The target was an IPExxxVDY family protein from Crocinitomicaceae.

Target sequence: MSKQKRHVLSLETAIDFELIGICSHHSDYRLAWGINKILGLELTKSEEPFVIQSKKGSIVSQHSFHVFIDEVDHMEWYLIKNKSEGKFLIPEKNQIDYFLILRENILHELDDLLDKLRESNSVMAAYIFEATAIPSAELIIFE

Starting minibinder: QDFDEDETRELKEAYIEIVRELLRYIFEKMRQLEENNDSDDEEARRNTERELQYLERVRIYLLRLLRRLRRERRAAQ

Modelled complex:
Amino acid sequence: MSKQKRHVLSLETAIDFELIGICSHHSDYRLAWGINKILGLELTKSEEPFVIQSKKGSIVSQHSFHVFIDEVDHMEWYLIKNKSEGKFLIPEKNQIDYFLILRENILHELDDLLDKLRESNSVMAAYIFEATAIPSAELIIFE
Amino acid sequence: QDFDEDETRELKEAYIEIVRELLRYIFEKMRQLEENNDSDDEEARRNTERELQYLERVRIYLLRLLRRLRRERRAAQ
């Protein structure tokens, strides 16, 4: 009977993504279209919301999002709206309208991505955030 | 100490590239194992699953390392 057995079971909560914040006055469809054009992606709106659960498993919030699973480069891209019905995906960054999240990112330098994103008419500002420095980011779990 | 700064940057770039190459190799190996996991032999399927689990752990470690190295490079610029 060891505490380490329980810690091993919770390793799946480790941050496994890179996080870009985007300020935009455009709708999610307009922003996704702009990002698709400038980065060559195929972000499409998910029929199911992105769900944030508390550590006890109760639903905290639900957010509309677009997703692109790149089978050529084996990356996952998520564009997730921060605010939904008075709740935030990442409350510590409540001035951010959308998050662009990359999983399995072998190819892209984030600074180069920011430069490209800033060329889009839909992007007022873009920032790299260190998700490991944001407490609520631990609740962002990809299945 | 100027020699340390240039040498450190070059070594960091080489390390990042090596980690990226290892990740590409591991991904291709995992893909091949997944394609071959239609064997009639149940023990062979279990062995393949164990190997995939090991490669997954290595991949997770290397992706975390790559993110750390890139973060450190950004901070040094």

All structures and changes in binding described here were computed, not measured.

## Variant 1: L63S/R71Y

L63S/R71Y was predicted to reduce affinity sharply. In the starting design, the first baseline, L63 in the binder's second helix rested against target E104, and R71 formed a salt bridge with target E130. The variant could not be placed reliably on the target. Losing either the leucine's bulk or the arginine's charge could have been responsible.

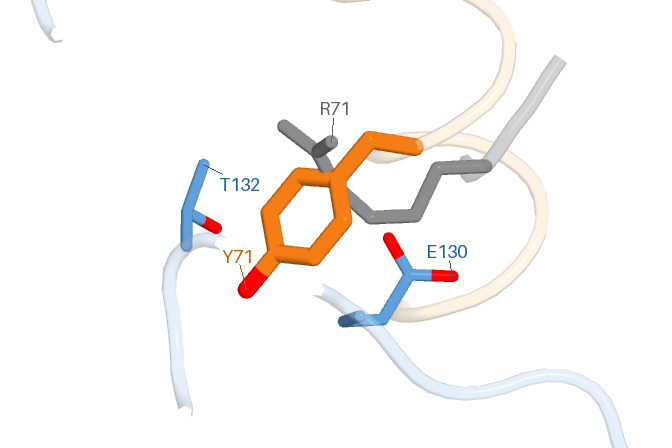
R71Y near target E130 and T132, with the old side chain gray, the new one orange and target residues blue. These views use one predicted model apiece and draw its polar contacts as dashes; the discussion ignores those that don't recur across predictions.

## Variant 2: F27M/R67K/R71P

Against the baseline, F27M/R67K/R71P ranked far lower for predicted binding. F27, in the first helix, had leaned on target H74, while R67, in the second, had hydrogen-bonded to the backbone of target I15 and lain against D16 and E18. No dependable binding mode emerged. Proline removed the charge paired with target E130 and may have distorted the helix, but its share was not isolated.

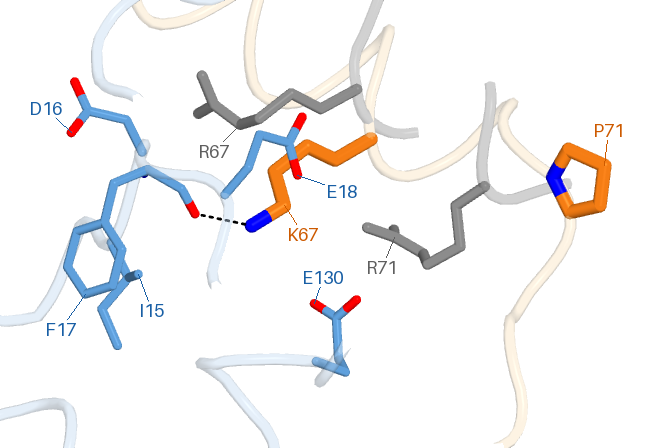
R67K and R71P near target I15, D16, F17, E18 and E130.

## Variant 3: R20K/K29R/R57I

With R20K/K29R/R57I, predicted binding went up, and this became the baseline. K20, in the first helix, stayed against target I106 but gave up the arginine's hydrogen bond to that residue's backbone. Positions 29 and 57 had no lasting target contact before or after. The binder settled differently, though the contacts did not explain the gain.

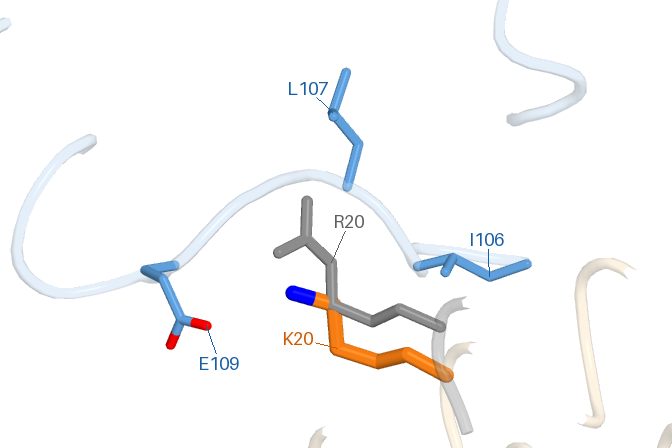
R20K near target I106, L107 and E109.

## Variant 4: R67K/R73K/R74V

The modelled grip of R67K/R73K/R74V was much looser than the baseline's. Besides altering R67, it replaced R73, which paired with target E109, and R74, which lay against target I128. The resulting complex was too uncertain to interpret. Lysine kept the charge at 67 and 73, suggesting that arginine's shape mattered, unless the short valine at 74 was the cause.

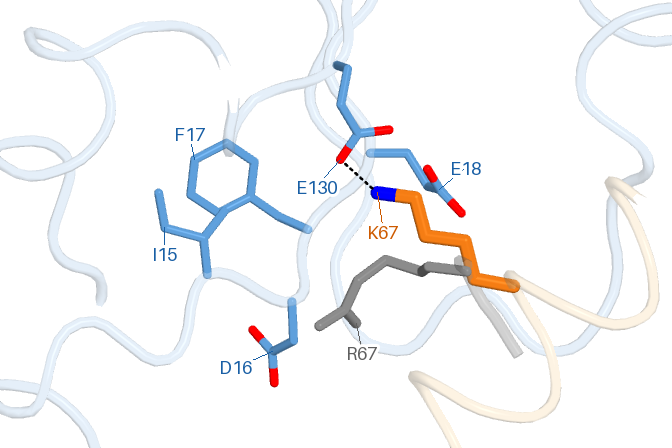
R67K near target I15, D16, F17, E18 and E130.

## Variant 5: R70Q

With R70Q alone, the predicted grip loosened greatly. R70, in the second helix, had hydrogen-bonded to the backbone of target N105 and I106 and formed a salt bridge with E109. The variant had no credible placement. Glutamine can donate hydrogen bonds, but it probably lacked the reach and charge to hold this loop.

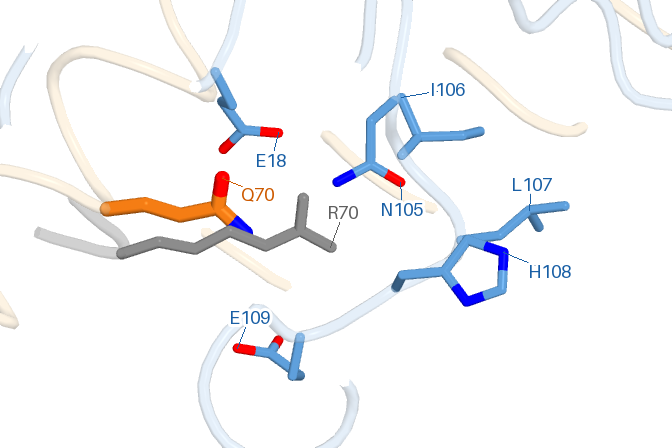
R70Q near target E18 and the N105–E109 loop.

## Variant 6: F27Y/R64L

F27Y/R64L was computed to be strongly affinity-reducing. Y27 kept the contact with target H74, reached I106 and added a hydrogen bond to E104. L64, however, only grazed target I15, where R64 had formed a salt bridge with E12, and binder R67 lost touch with target D16. These losses may have outweighed the tyrosine's new contacts.

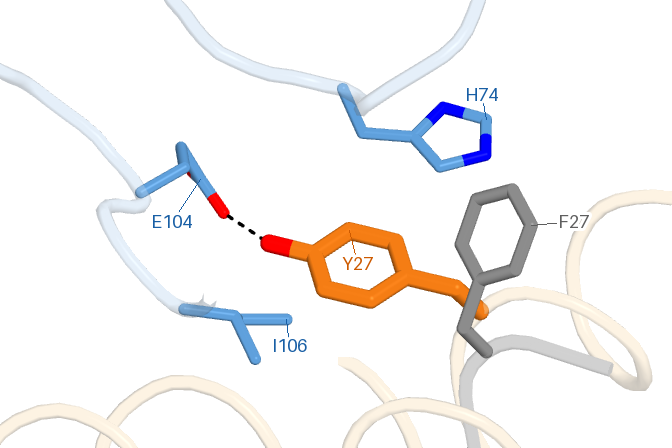
F27Y near target H74, E104 and I106.

## Variant 7: F27Q/L63E/R70K

F27Q/L63E/R70K fell far below the baseline in predicted binding, and the model gave no trustworthy complex. Glutamine replaced the ring against target H74, and glutamate put a negative charge where L63 had met target E104, inviting repulsion. K70 kept its charge but lacked arginine's branched hydrogen-bonding group. Any of these could have contributed.

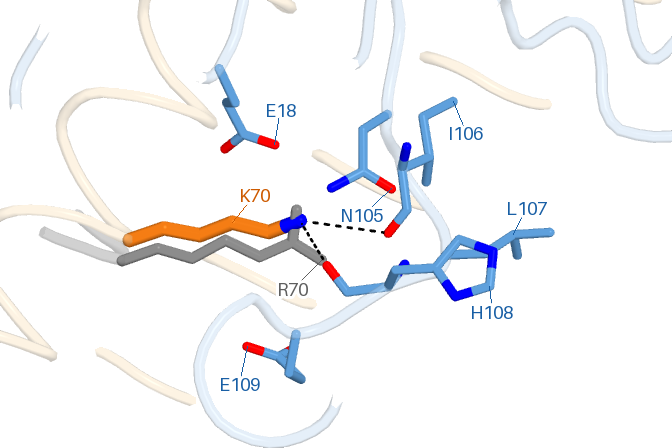
R70K near target E18 and the N105–E109 loop.

## Variant 8: I60Q

Making I60Q raised predicted binding, and the substitution was carried forward. In the second helix, I60 had only brushed target L9, and Q60 was just as lightly in touch with target E104. Meanwhile, binder L63 and L66 both gained contact with target I106. The benefit may therefore have been indirect, through better seating of the helix against this hydrophobic residue.

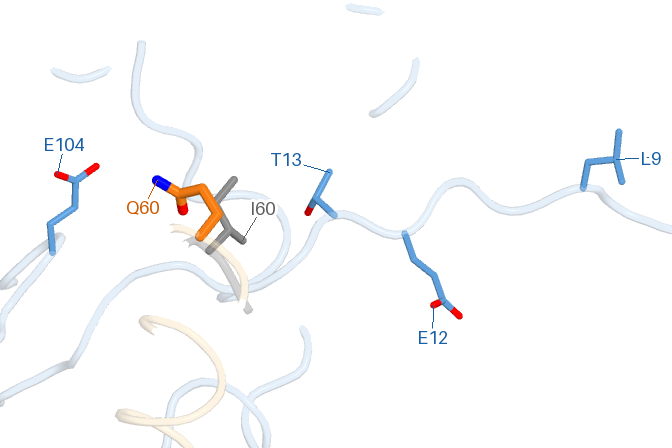
I60Q near target L9, E12, T13 and E104.

## Variant 9: L23N/R74Q

The L23N/R74Q variant's predicted hold was far weaker than the baseline's. L23 had nestled against target I106, while R74 had touched I128 and paired with E130. No reliable arrangement was found. Asparagine is a poor partner for isoleucine and glutamine cannot form a salt bridge, so either substitution could have hurt.

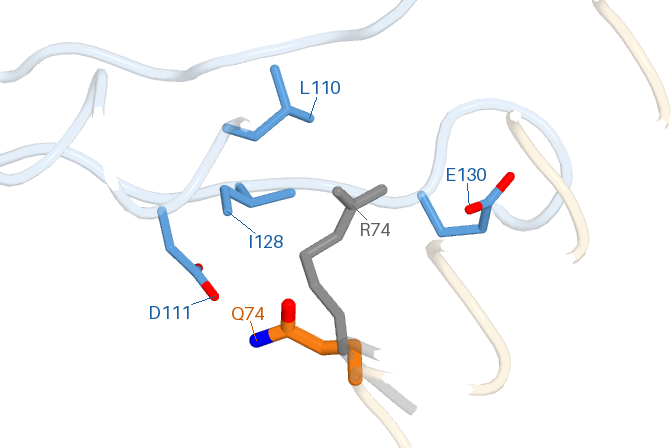
R74Q near target L110, D111, I128 and E130.

## Variant 10: Q60I/R67S

The modelled grip slackened greatly with Q60I/R67S. S67 hydrogen-bonded to target E18 but did not reproduce the arginine's spread across I15 to E18, and I60 merely skimmed target A14 and D16. The binder moved, with R71 taking over the salt bridge to target E130 from R74. L63 and L66 left target I106, consistent with undoing the earlier gain from Q60.

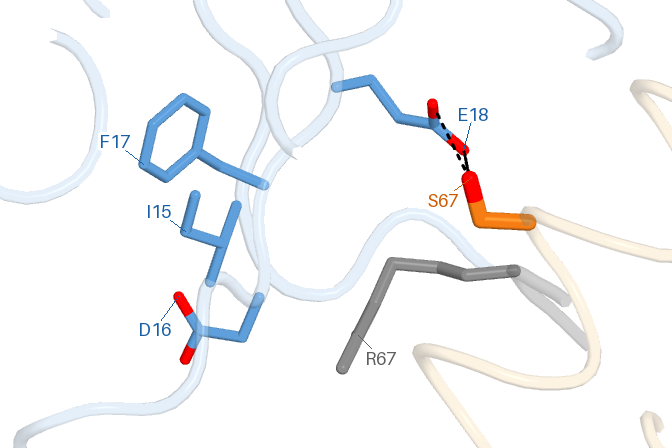
R67S near target I15, D16, F17 and E18.

## Variant 11: R59Y/R73I

R59Y/R73I was predicted to lower affinity. R59 and R73, both in the second helix, had formed salt bridges with target E104 and E109, respectively. Y59 made only glancing contact with target E104 and I106, and I73 made none that persisted. The lost charge pairing probably explained the decline, which was milder than those seen with changes at 67 or 70.

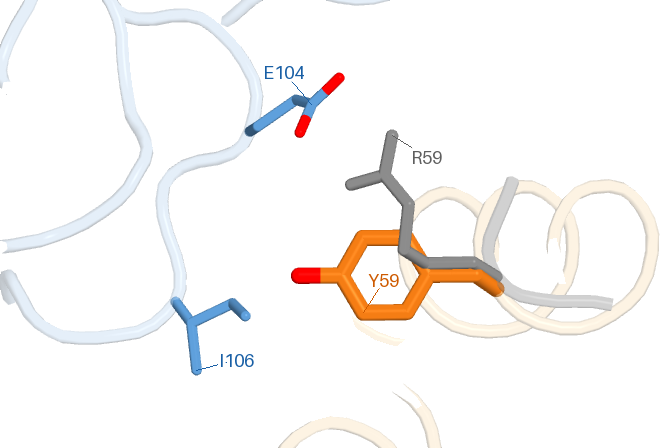
R59Y near target E104 and I106.

## Variant 12: R70H

Compared with the baseline, R70H ranked far lower in predicted binding and could not be positioned with confidence. Histidine is short and mostly neutral. Like glutamine, it was presumably unable to link the backbone of target N105 and I106 with E109 as arginine had.

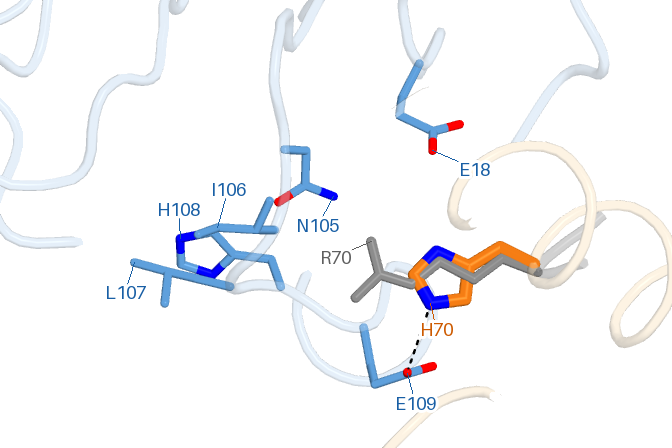
R70H near target E18 and the N105–E109 loop.

## Variant 13: K20R/F27Y/R67Q

Introducing K20R/F27Y/R67Q sent predicted binding steeply down. R20 hydrogen-bonded to the backbone of target I106 and L107 and paired with E109, while Y27 touched target H74 and I106. Binder R64, R68 and R71 also gained contacts. However, Q67 traded the arginine's broad footprint for a hydrogen bond to the backbone of target D16, and R70 lost its salt bridge with E109. The new contacts apparently could not compensate.

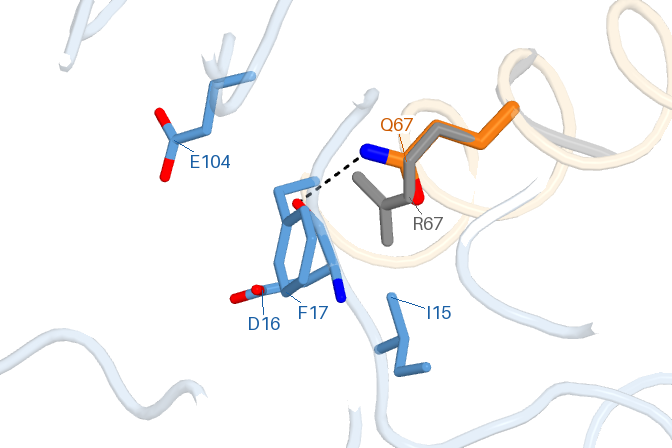
R67Q near target I15, D16, F17 and E104, with the old binder laid onto the new pose.

## Variant 14: R70Y/R74Y/Q77E

The computed hold of R70Y/R74Y/Q77E was much looser than before, with no dependable complex. The tyrosines removed the charges paired with target E109 and E130, and the terminal glutamate added a negative charge where Q77 had brushed target D111. The earlier single substitutions suggested that losing R70 could have sufficed.

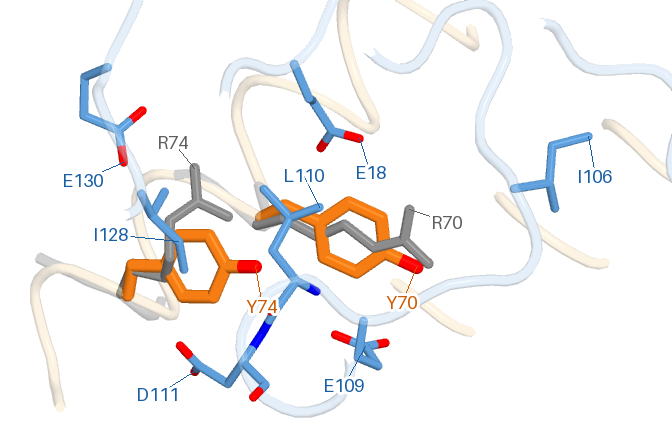
R70Y and R74Y near target E18, I106, E109, L110, D111, I128 and E130, with the variant laid onto the earlier design's pose.

## Variant 15: R24L/F27V

The predicted grip tightened with R24L/F27V, which became the baseline. R24, in the first helix, had made no stable contact, whereas L24 settled against target I106 and L107. The smaller V27 still met target H74. Binder K20 gained a salt bridge with target E109, although L63 slipped off I106. Added hydrophobic contact was a plausible cause, but neither substitution was tried alone.

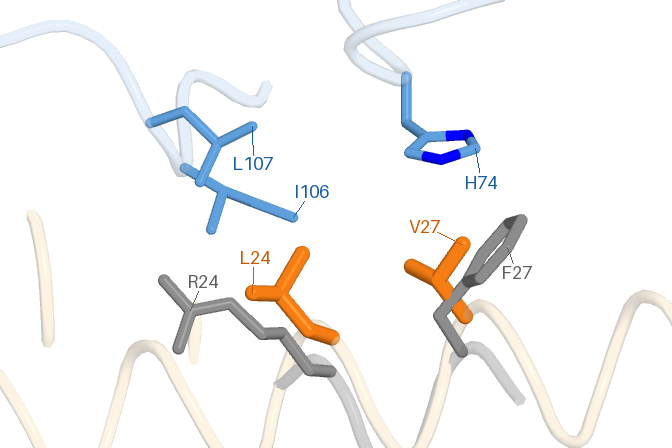
F27V and R24L near target H74, I106 and L107.

## Variant 16: L23F/R67L

L23F/R67L was predicted to weaken affinity greatly. F23 still touched target I106, but binder L24 lost both I106 and L107, and Q60 lost a hydrogen bond it had by then formed with target E104. L67 stayed against target D16 and E18 but no longer reached F17. Binder R70 gained a salt bridge with target E18, and R71 a contact with T132. The bulky ring may have displaced L24, and leucine probably suited the acidic patch poorly.

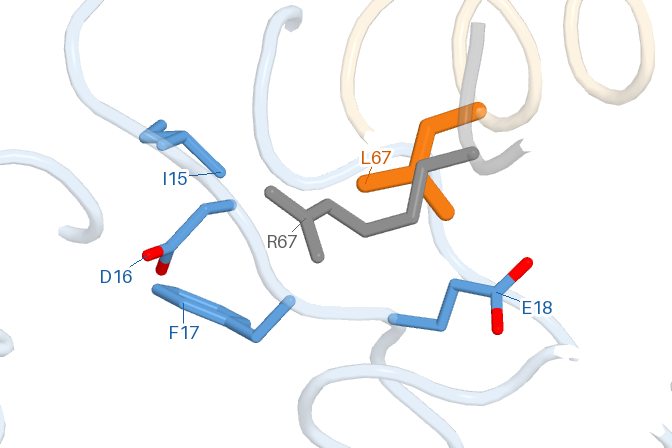
R67L near target I15, D16, F17 and E18.

## Final design and what the predictions favored

The best design was variant 15, carrying R20K/R24L/F27V/K29R/R57I/I60Q. Its predicted binding was far better than the start's, and its interface was modelled with confidence.

Final sequence: QDFDEDETRELKEAYIEIVKELLLYIVERMRQLEENNDSDDEEARRNTERELQYLEIVRQYLLRLLRRLRRERRAAQ

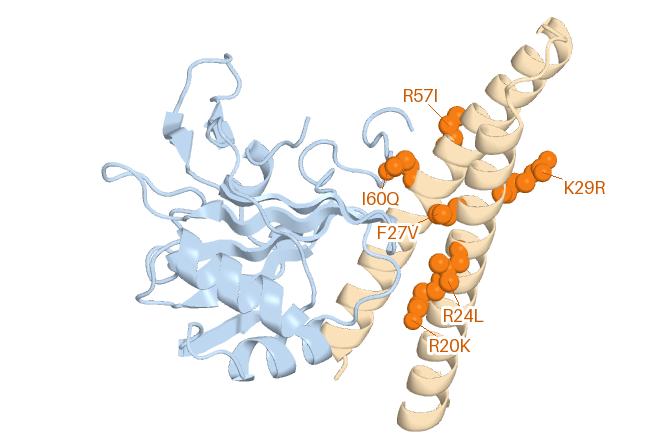
The final complex, with the target pale blue, the binder pale orange and the side chains that differ from the start as orange spheres.

The predictions favored hydrophobic cover for the target's I106 and L107, surrounded by positive side chains facing its acidic residues. Binder L23, L24 and L66 supplied that cover, with V27 against target H74 and L63 against E104. An aromatic ring was not required at 27. At 60, glutamine was preferred to isoleucine.

The clearest requirement was arginine at binder position 70, joining the target's N105–I106 backbone to E109. R67, lying across target D16 to E18, came next: every variant replacing it ranked far lower, though each carried other substitutions. On similarly combined evidence, the predictions favored keeping R59 for target E104, K20 and R73 for E109, and R71 and R74 for E130.

The changes to avoid were shortening or neutralizing these arginines, swapping the interface leucines for polar residues, and probably placing acids near the target's own or proline in the second helix. Extra contacts did not rescue predicted binding in variants that also gave up R67.